An arginine on a helix of the target, a DUF7674 family protein from Chitinophagaceae, met the starting antibody Fv in several ways at once: through a salt bridge, aromatic packing and hydrogen bonds to the light-chain backbone.

Target sequence: MLNQYEVPALIADEFPEIREPLAKLSNNGNITKVVEVFARYTEENVHDHNLHIVEKCMKLADRIYVKGNEIVKNAIENVFIFSFSTMRHLCNRVEWRIIQARIPVTLYSTYIKQVNHSED

Starting Fv: VH: EVQLVESGGGLVRPGRSLRLSCTVSGFKRGFPIISWVRQAPGKGLEWISFINSKKYGATKEYAASVKGRFTISRDDSKNIAYLQMNSLKTEDTAVYYCTRNKTGPGLPGIPIGMDVWGQGTTVTVSS VL: DIQMTQSPSSLSASVGDRVTITCRTSQDTDDLLAWYQQKPGKAPKLLIFDDTILKTGVPSRFSGSGSGTVFTLTISSLQPEDFAAYYCQQNDPTSLTFGQGTRLEIK

This is the structural model for those sequences.
């Protein structure tokens, strides 16, 4: 299983432009803040219409989610998947359908459960 | 479980005032976004007013049909939302529902659907 | 100010039929669409929100679709409990306008 200390390097290797902020976080195991950096990067690329990069983010998030230990899985659920509602707001309906079609089923099914139970 | 209960309906003459209450219970993270929706006899649903959560400024919106006459408010310490209805007209005759507006996980303060409804309270405005 | 127009206003159908109800908005917005079911004497019930997402507990025979200014609610195989009024609603943060409704009756 993938642990919280392995995740920063995994993300930085795929997305070198966020390597520096991830490196600042890697020595304390704060997986929530690591995934926050990753989620904000993904949101920026949604806003900027960089859909190829968004798809790469979704695929990596899925791999981290599926292979992660419980702490890593919780961070992906509560930060990355949680931000899908924000991503929907950052693009138009046509762009969202393109992105939605590229979201791995594992992540999207979790999102559907979250949004149905997001009342408190 | 989340519950909404309306009260304060009744028979009033045109030009008079009435205050509806919506008592909210079962919410774990505080008092939610509340809307009022009305339905005249044999007619469709009409959204009336919306008040956001206190965290997002308790901002208020009104349908054009009631703007200037109705005032929505909330008292988070009592878990009650109010609809003050002034200058009532016969066309205000309806069942009044309070509703909770669901939001997305990352979209605080933005309503995406009314997922909890009260049973309604009847307001009749007639001479 | 966005107007929501549903069609048809009234529809008769038989159990097992495929039924489609259309909602047209007066302008193209990115606001999320919701669909509600209301039975006589009861409060409305949320079926679908965010254009296509089913509320938990809503049968999978219900689906939502559409884009631009035209949105549809589809019931793939009508059941006896589906005879009700149906409303679409747009969720502009400044206005939560409902369509005028569609009454679905047993044939």
């Amino acid at each position: 299983m993938l642990n919280q200390y392995e995740v920063p390097a995994l993300i930085a290797d795929e997305f070198p432009e966020i390597r520096e902020p991830l490196a600042k976080l890697s020595n304390n195991g704060n997986i929530t803040k690591v995934v926050e950096v990753f989620a904000r990067y993904t949101e920026e690329n949604v806003h900027d219409h960089n859909l190829h990069i968004v798809e790469k983010c979704m695929k990596l998030a899925d791999r981290i989610y599926v292979k992660g230990n419980e702490i890593v899985k919780n961070a992906i659920e509560n930060v990355f998947i949680f931000s899908f509602s924000t991503m929907r707001h950052l693009c138009n309906r046509v762009e969202w359908r393109i992105i939605q079609a590229r979201i791995p089923v594992t992540l999207y099914s979790t999102y559907i459960k979250q949004v149905n139970h997001s009342e408190d | 479980e989340v519950q909404l209960v309306e009260s304060g309906g009744g028979l009033v003459r045109p030009g008079r005032s009435l205050r509806l209450s919506c008592t909210v219970s079962g919410f774990k993270r505080g008092f939610p976004i509340i809307s009022w929706v009305r339905q005249a006899p044999g007619k469709g649903l009409e959204w009336i007013s919306f008040i956001n959560s206190k965290k997002y400024g308790a901002t208020k919106e009104y349908a054009a049909s009631v703007k200037g006459r109705f005032t929505i408010s909330r008292d988070d310490s009592k878990n009650i939302a109010y609809l003050q209805m002034n200058s009532l007209k016969t066309e205000d005759t309806a069942v009044y529902y309070c509703t909770r507006n669901k939001t997305g996980p990352g979209l605080p303060g933005i309503p995406i659907g009314m997922d909890v409804w009260g049973q309604g309270t009847t307001v009749t405005v007639s001479s | 100010d966005i107007q929501m127009t549903q069609s048809p206003s009234s529809l008769s159908a038989s159990v097992g039929d495929r039924v489609t109800i259309t909602c047209r908005t007066s302008q193209d917005t990115d606001d999320l669409l919701a669909w509600y079911q209301q039975k006589p004497g009861k409060a409305p019930k949320l079926l679908i929100f965010d254009d296509t997402i089913l509320k938990t507990g809503v049968p999978s025979r219900f689906s939502g679709s559409g884009s631009g200014t035209v949105f549809t609610l589809t019931i793939s195989s009508l059941q006896p409990e589906d005879f009700a009024a149906y409303y679409c609603q747009q969720n502009d943060p400044t206005s939560l306008t409902f369509g005028q409704g569609t009454r679905l009756e047993i044939k």

That arginine was Arg93. Nearby, CDR-H3 reached from target Phe82 and His89 toward the acidic tail, Glu119 and Asp120. Binder residues carry H: (heavy) or L: (light), target residues have no prefix, and numbering is sequential along each chain. All structures were computed, so every effect on binding is a prediction rather than a measurement. Each candidate was made from, and compared with, the best design so far, the incumbent.

The first candidate combined L:Asp31Ala and L:Asp50Lys. The L:Asp31 backbone had hydrogen-bonded to Arg93, while L:Asp50 grazed Arg88 and Tyr111. The calculation strongly disfavored the pair. No reliable pose emerged, though lysine near Arg88 may have been repelled.

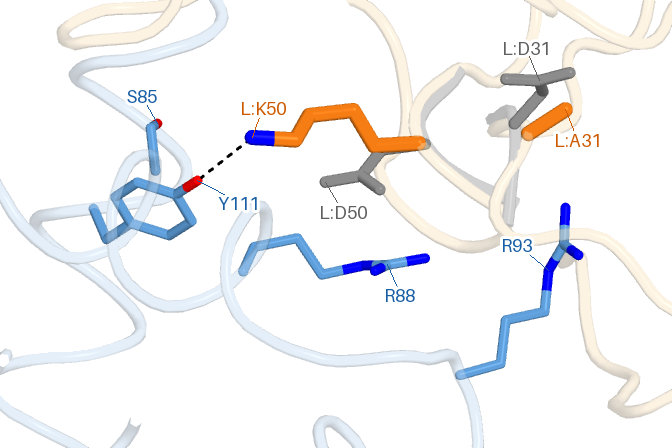
L:Asp50Lys and L:Asp31Ala near Arg88 and Arg93, with old side chains gray, new ones orange and target residues blue. Each close-up shows one of several predicted models, with close polar atoms joined by dashes; only those that persist from model to model count as bonds in the text.

H:Ser53Lys and H:Gly104Leu replaced a CDR-H2 serine without steady contact and a CDR-H3 glycine that brushed Ser85, Val115 and Ser118. Predicted to improve binding, this candidate became the incumbent. The lysine formed a salt bridge with Glu119, the leucine packed against Ser85, and H:Arg100 gained a bridge to Asp120. Charge pairing, added packing or both probably helped.

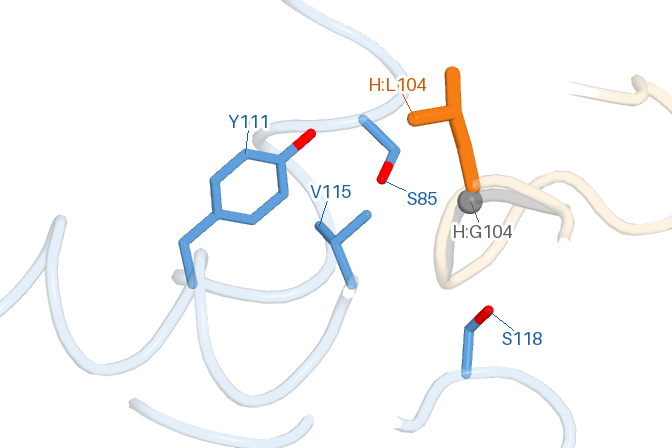
H:Gly104Leu with Ser85, Tyr111, Val115 and Ser118.

Next came H:Ile112Ala and L:Asp51Glu. The isoleucine had skimmed Val115, and the aspartate had salt-bridged Arg93. The mutations were predicted to impair binding. Glutamate reached both Arg93 and Arg97, but alanine made no steady contact and H:Lys102 lost Asn116, suggesting that the isoleucine had supported CDR-H3.

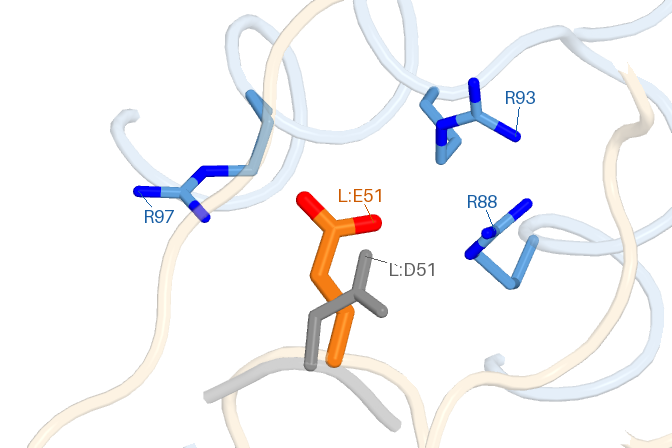
L:Asp51Glu among Arg88, Arg93 and Arg97.

H:Leu104Phe and L:Phe49Trp enlarged the leucine against Ser85 and a framework residue against Val115 and Asn116. This candidate was disfavored by the calculation. Phenylalanine added Arg88 and tryptophan hydrogen-bonded to Asn116, but H:Arg29 lost Asp120 and H:Pro105 lost its backbone bond to Ser85. The bulkier rings may have displaced their neighbors.

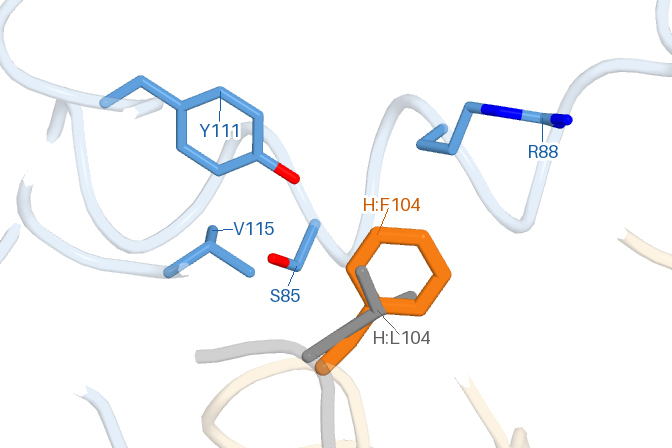
H:Leu104Phe beside Ser85 and Arg88.

H:Arg29His, at a CDR-H1 residue lying against Glu119 and Asp120, was paired with L:Asp51Glu at the Arg93 bridge. Predicted binding hardly changed, and the incumbent stayed. Histidine preserved the tail contacts, so a full positive charge seemed unnecessary there. Glutamate again added Arg97 without evident benefit.

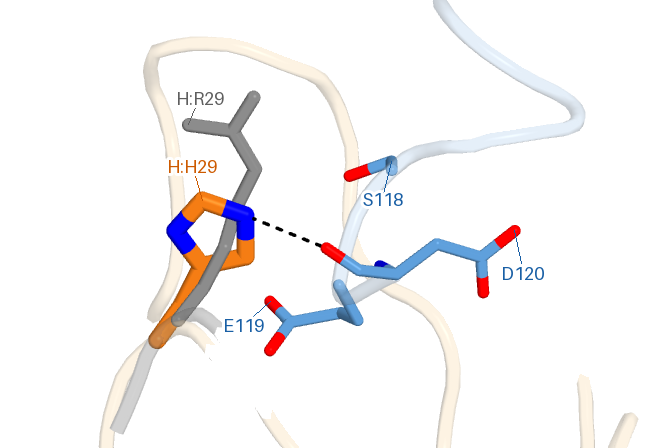
H:Arg29His beside Glu119 and Asp120.

H:Lys54Glu reversed a charge with no steady partner, and L:Thr29Asn altered a residue whose backbone bonded to Arg93. The calculation was indifferent, and neither was kept. Neither new residue held a target contact, suggesting that this backbone bond was dispensable.

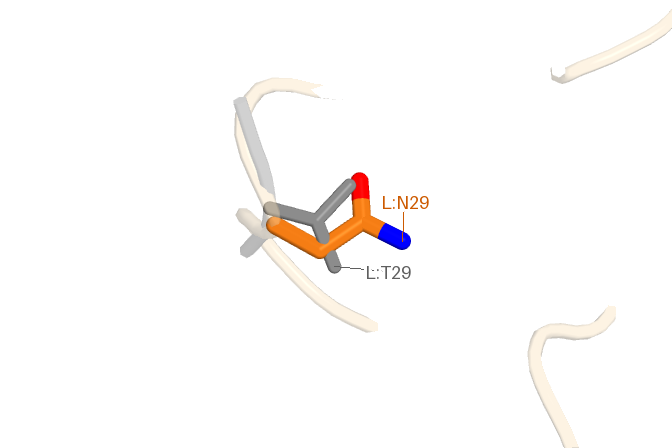
L:Thr29Asn, with no target residue close enough to draw.

Within CDR-H3, H:Lys102Asn accompanied H:Ile112Phe. The lysine had hydrogen-bonded to the backbones of Val115 and Asn116, while the isoleucine just reached Val115. The pair was predicted to impair binding. Phenylalanine packed against Val115, but asparagine kept only the Val115 bond, perhaps being too short to engage Asn116 as well.

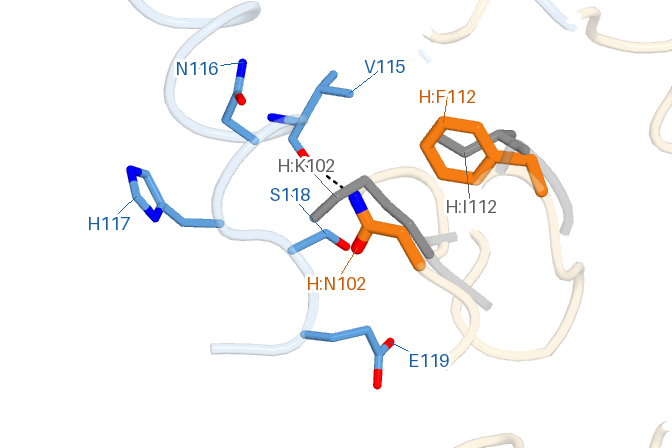
H:Lys102Asn and H:Ile112Phe near Val115 and Asn116.

H:Arg29Ser shortened the side chain against Glu119 and Asp120, and L:Ile53Leu reshaped the one against target Ile112. The calculation favored the incumbent. Leucine added Tyr108, whereas serine offered only a bond to the Glu119 backbone. Lost packing along the tail was a plausible cost.

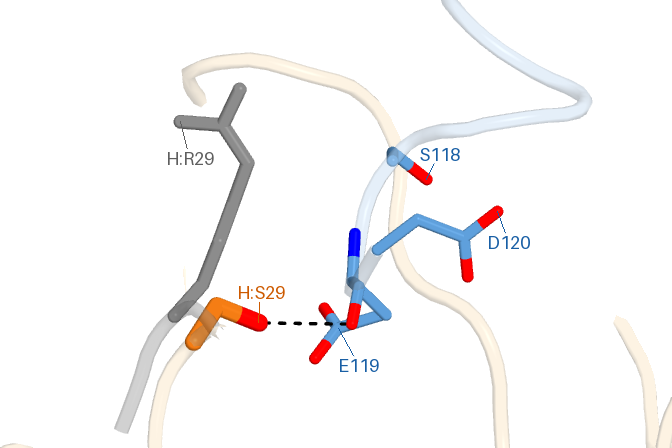
H:Arg29Ser with Ser118, Glu119 and Asp120.

H:Asn101Gln and H:Lys102Tyr changed a residue grazing Glu119 and the lysine bonded to Val115 and Asn116. Together they were predicted to impair binding. Glutamine found no steady partner, and tyrosine bonded to the Asn116 and Ser118 backbones but not Val115. Lysine's flexible, charged tip probably suited the carbonyls at this helix end better.

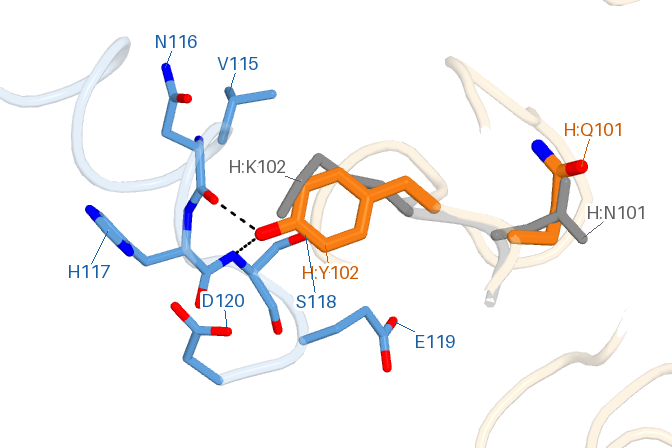
H:Lys102Tyr and H:Asn101Gln along Val115 through Asp120.

Another candidate joined H:Lys53Arg, at the Glu119 salt bridge, to L:Ile53Leu, beside target Ile112. It was disfavored by the calculation. Arginine kept the bridge and leucine added Tyr108 and Val115, but H:Arg100 lost its bridge to Asp120. These contacts did not clearly explain the result.

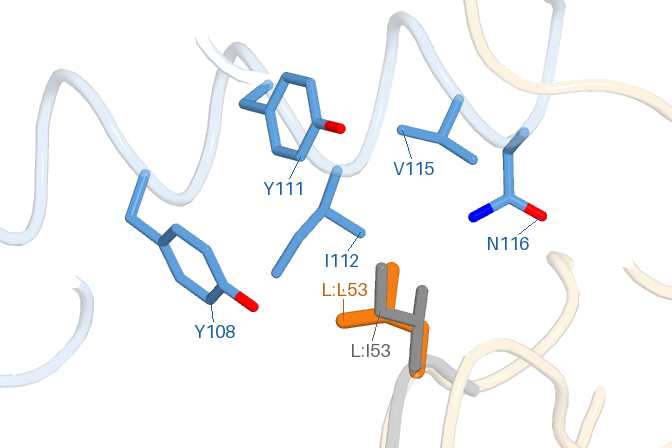
L:Ile53Leu among target Tyr108, Ile112 and Val115.

H:Arg100Lys and L:Asp50Asn each altered a salt bridge: the arginine held Asp120 and also touched Glu119, while the aspartate now paired with Arg88. Impaired binding was predicted. Lysine merely rested against Asp120, and asparagine only brushed Tyr111. Losing the bridges likely outweighed a new one between L:Asp30 and Arg88.

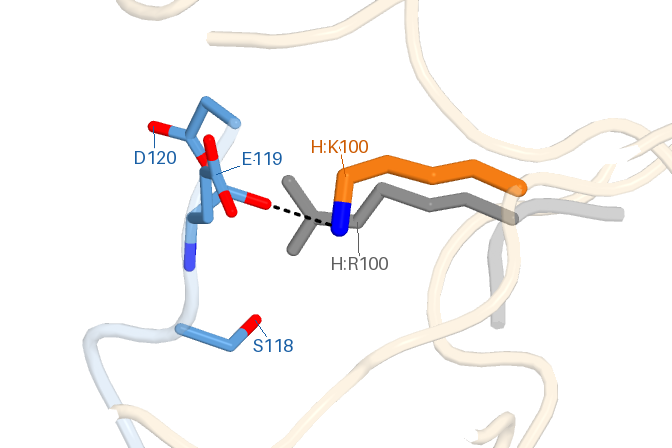
H:Arg100Lys near Glu119 and Asp120.

H:Leu107His and H:Gly109Asp replaced a leucine against Ser85 and His89 and a glycine with no steady contact. The calculation favored them, and both were carried forward. Histidine packed against Ser85 and Thr86 and hydrogen-bonded to the latter, while H:Ile110 gained His89. A polar ring plausibly suited these hydroxyl-bearing residues, although the aspartate, still without a partner, may also have contributed.

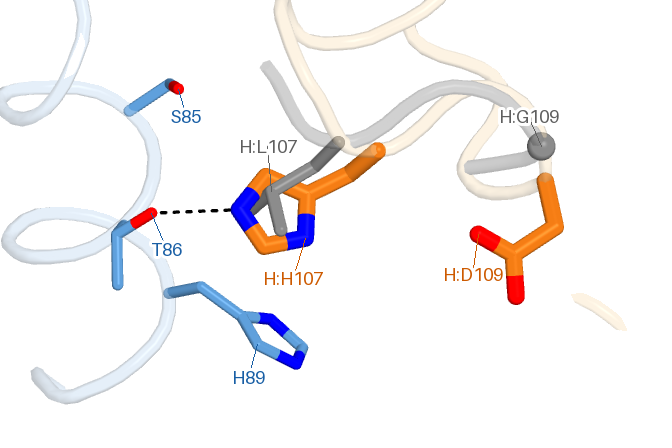
H:Leu107His and H:Gly109Asp with Ser85, Thr86 and His89.

H:Gly106Leu added a side chain where glycine had skimmed Phe82, and L:Asp50Thr removed the charge facing Arg88. This combination was predicted to impair binding. Leucine packed against Phe82, but threonine made no steady contact. Although L:Asp51 picked up Arg88, the result again suggested a preference for aspartate at L:50.

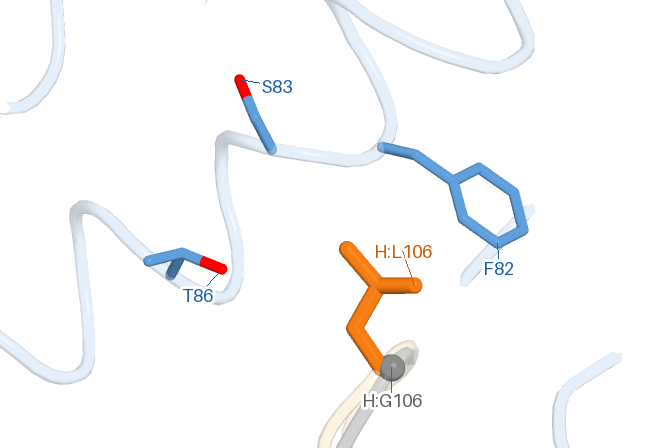
H:Gly106Leu beside Phe82, Ser83 and Thr86.

H:Arg29Lys and H:Pro105Leu changed the arginine on the tail and a proline nestled against Phe82, Val115 and Ser118. The calculation disfavored them heavily. Lysine scarcely reached the tail, leucine lost Ser118 and the backbone bond to Ser85, and the H:Lys53 and H:Arg100 salt bridges vanished. Proline's rigidity may have organized the loop, though its role was not isolated.

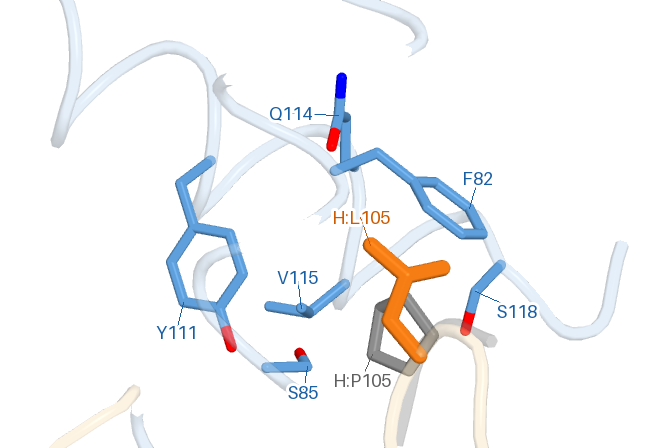
H:Pro105Leu among Phe82, Ser85, Val115 and Ser118.

H:Pro32Gly, at a position without steady contact, came with L:Asp31Leu, at a backbone bond to Arg93. Predicted binding stayed about level, leaving the incumbent in place. Leucine kept the bond, as might be expected of a main-chain interaction.

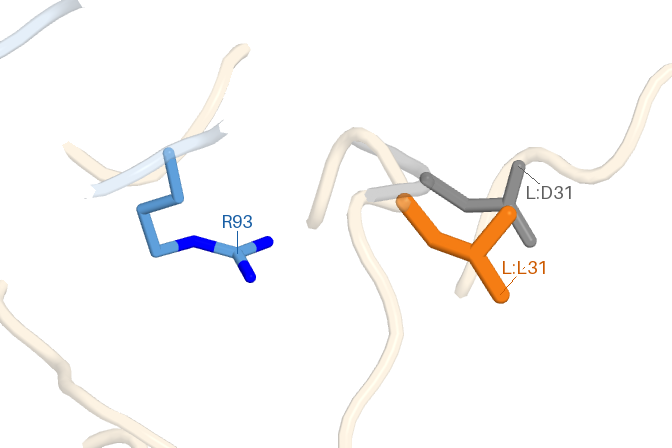
L:Asp31Leu next to Arg93.

H:Ile110Ala trimmed the side chain against His89, and L:Asp31Tyr put a ring on the residue whose backbone held Arg93. The pair was predicted to improve binding and was retained. Tyrosine kept the bond, and alanine only grazed His89. The H:Lys28 and H:Arg29 backbones gained bonds to Glu119, while H:Lys53 lost its bridge and H:Arg29 lost Asp120. A resettled tail may have helped, but the local contacts offered no explanation.

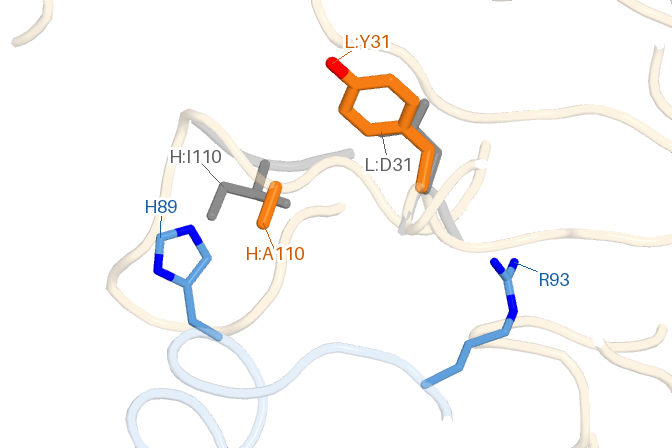
L:Asp31Tyr and H:Ile110Ala with His89 and Arg93.

This candidate was the best overall, and the calculation strongly favored it over the start. It carried H:Ser53Lys, H:Gly104Leu, H:Leu107His, H:Gly109Asp, H:Ile110Ala and L:Asp31Tyr.

Final Fv: VH: EVQLVESGGGLVRPGRSLRLSCTVSGFKRGFPIISWVRQAPGKGLEWISFINKKKYGATKEYAASVKGRFTISRDDSKNIAYLQMNSLKTEDTAVYYCTRNKTLPGHPDAPIGMDVWGQGTTVTVSS VL: DIQMTQSPSSLSASVGDRVTITCRTSQDTDYLLAWYQQKPGKAPKLLIFDDTILKTGVPSRFSGSGSGTVFTLTISSLQPEDFAAYYCQQNDPTSLTFGQGTRLEIK

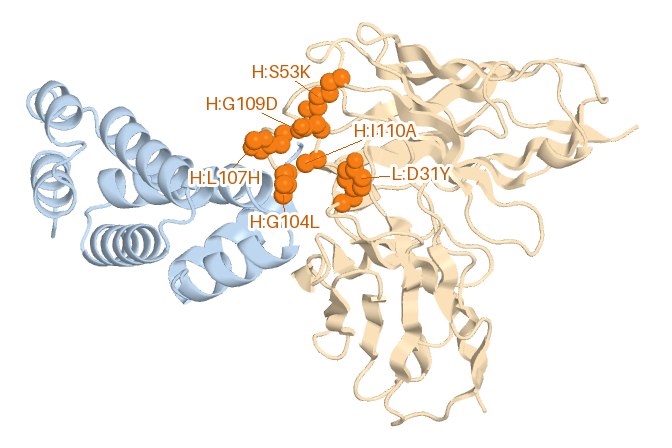
The final complex, with the target pale blue, the binder pale orange and mutated side chains as orange spheres.

Because mutations came in pairs, preferences at single positions remained inferences. Opposite the target's arginines, the predictions favored acidic side chains: L:Asp50 for Arg88, and L:Asp51 for Arg93 and Arg97. Position L:31 worked through its backbone and accepted leucine or tyrosine. Around target Ile112, Val115 and Asn116, they favored hydrophobic L:Ile53 and L:Phe49 and the long hydrogen-bond donor H:Lys102. Near the acidic tail, they favored arginine or histidine at H:29 and keeping H:Arg100.

Along the helix from Phe82 to His89, the favored loop offered aliphatic H:Leu104, rigid H:Pro105 and polar H:His107, with H:Asp109 hydrogen-bonding to His89 in the final model. The predictions argued against removing the charge at L:50, replacing H:Lys102, H:Pro105 or H:Ile112, or enlarging H:Leu104 and L:Phe49 together. Extra packing was generally disfavored when it came with the loss of established salt bridges or backbone bonds.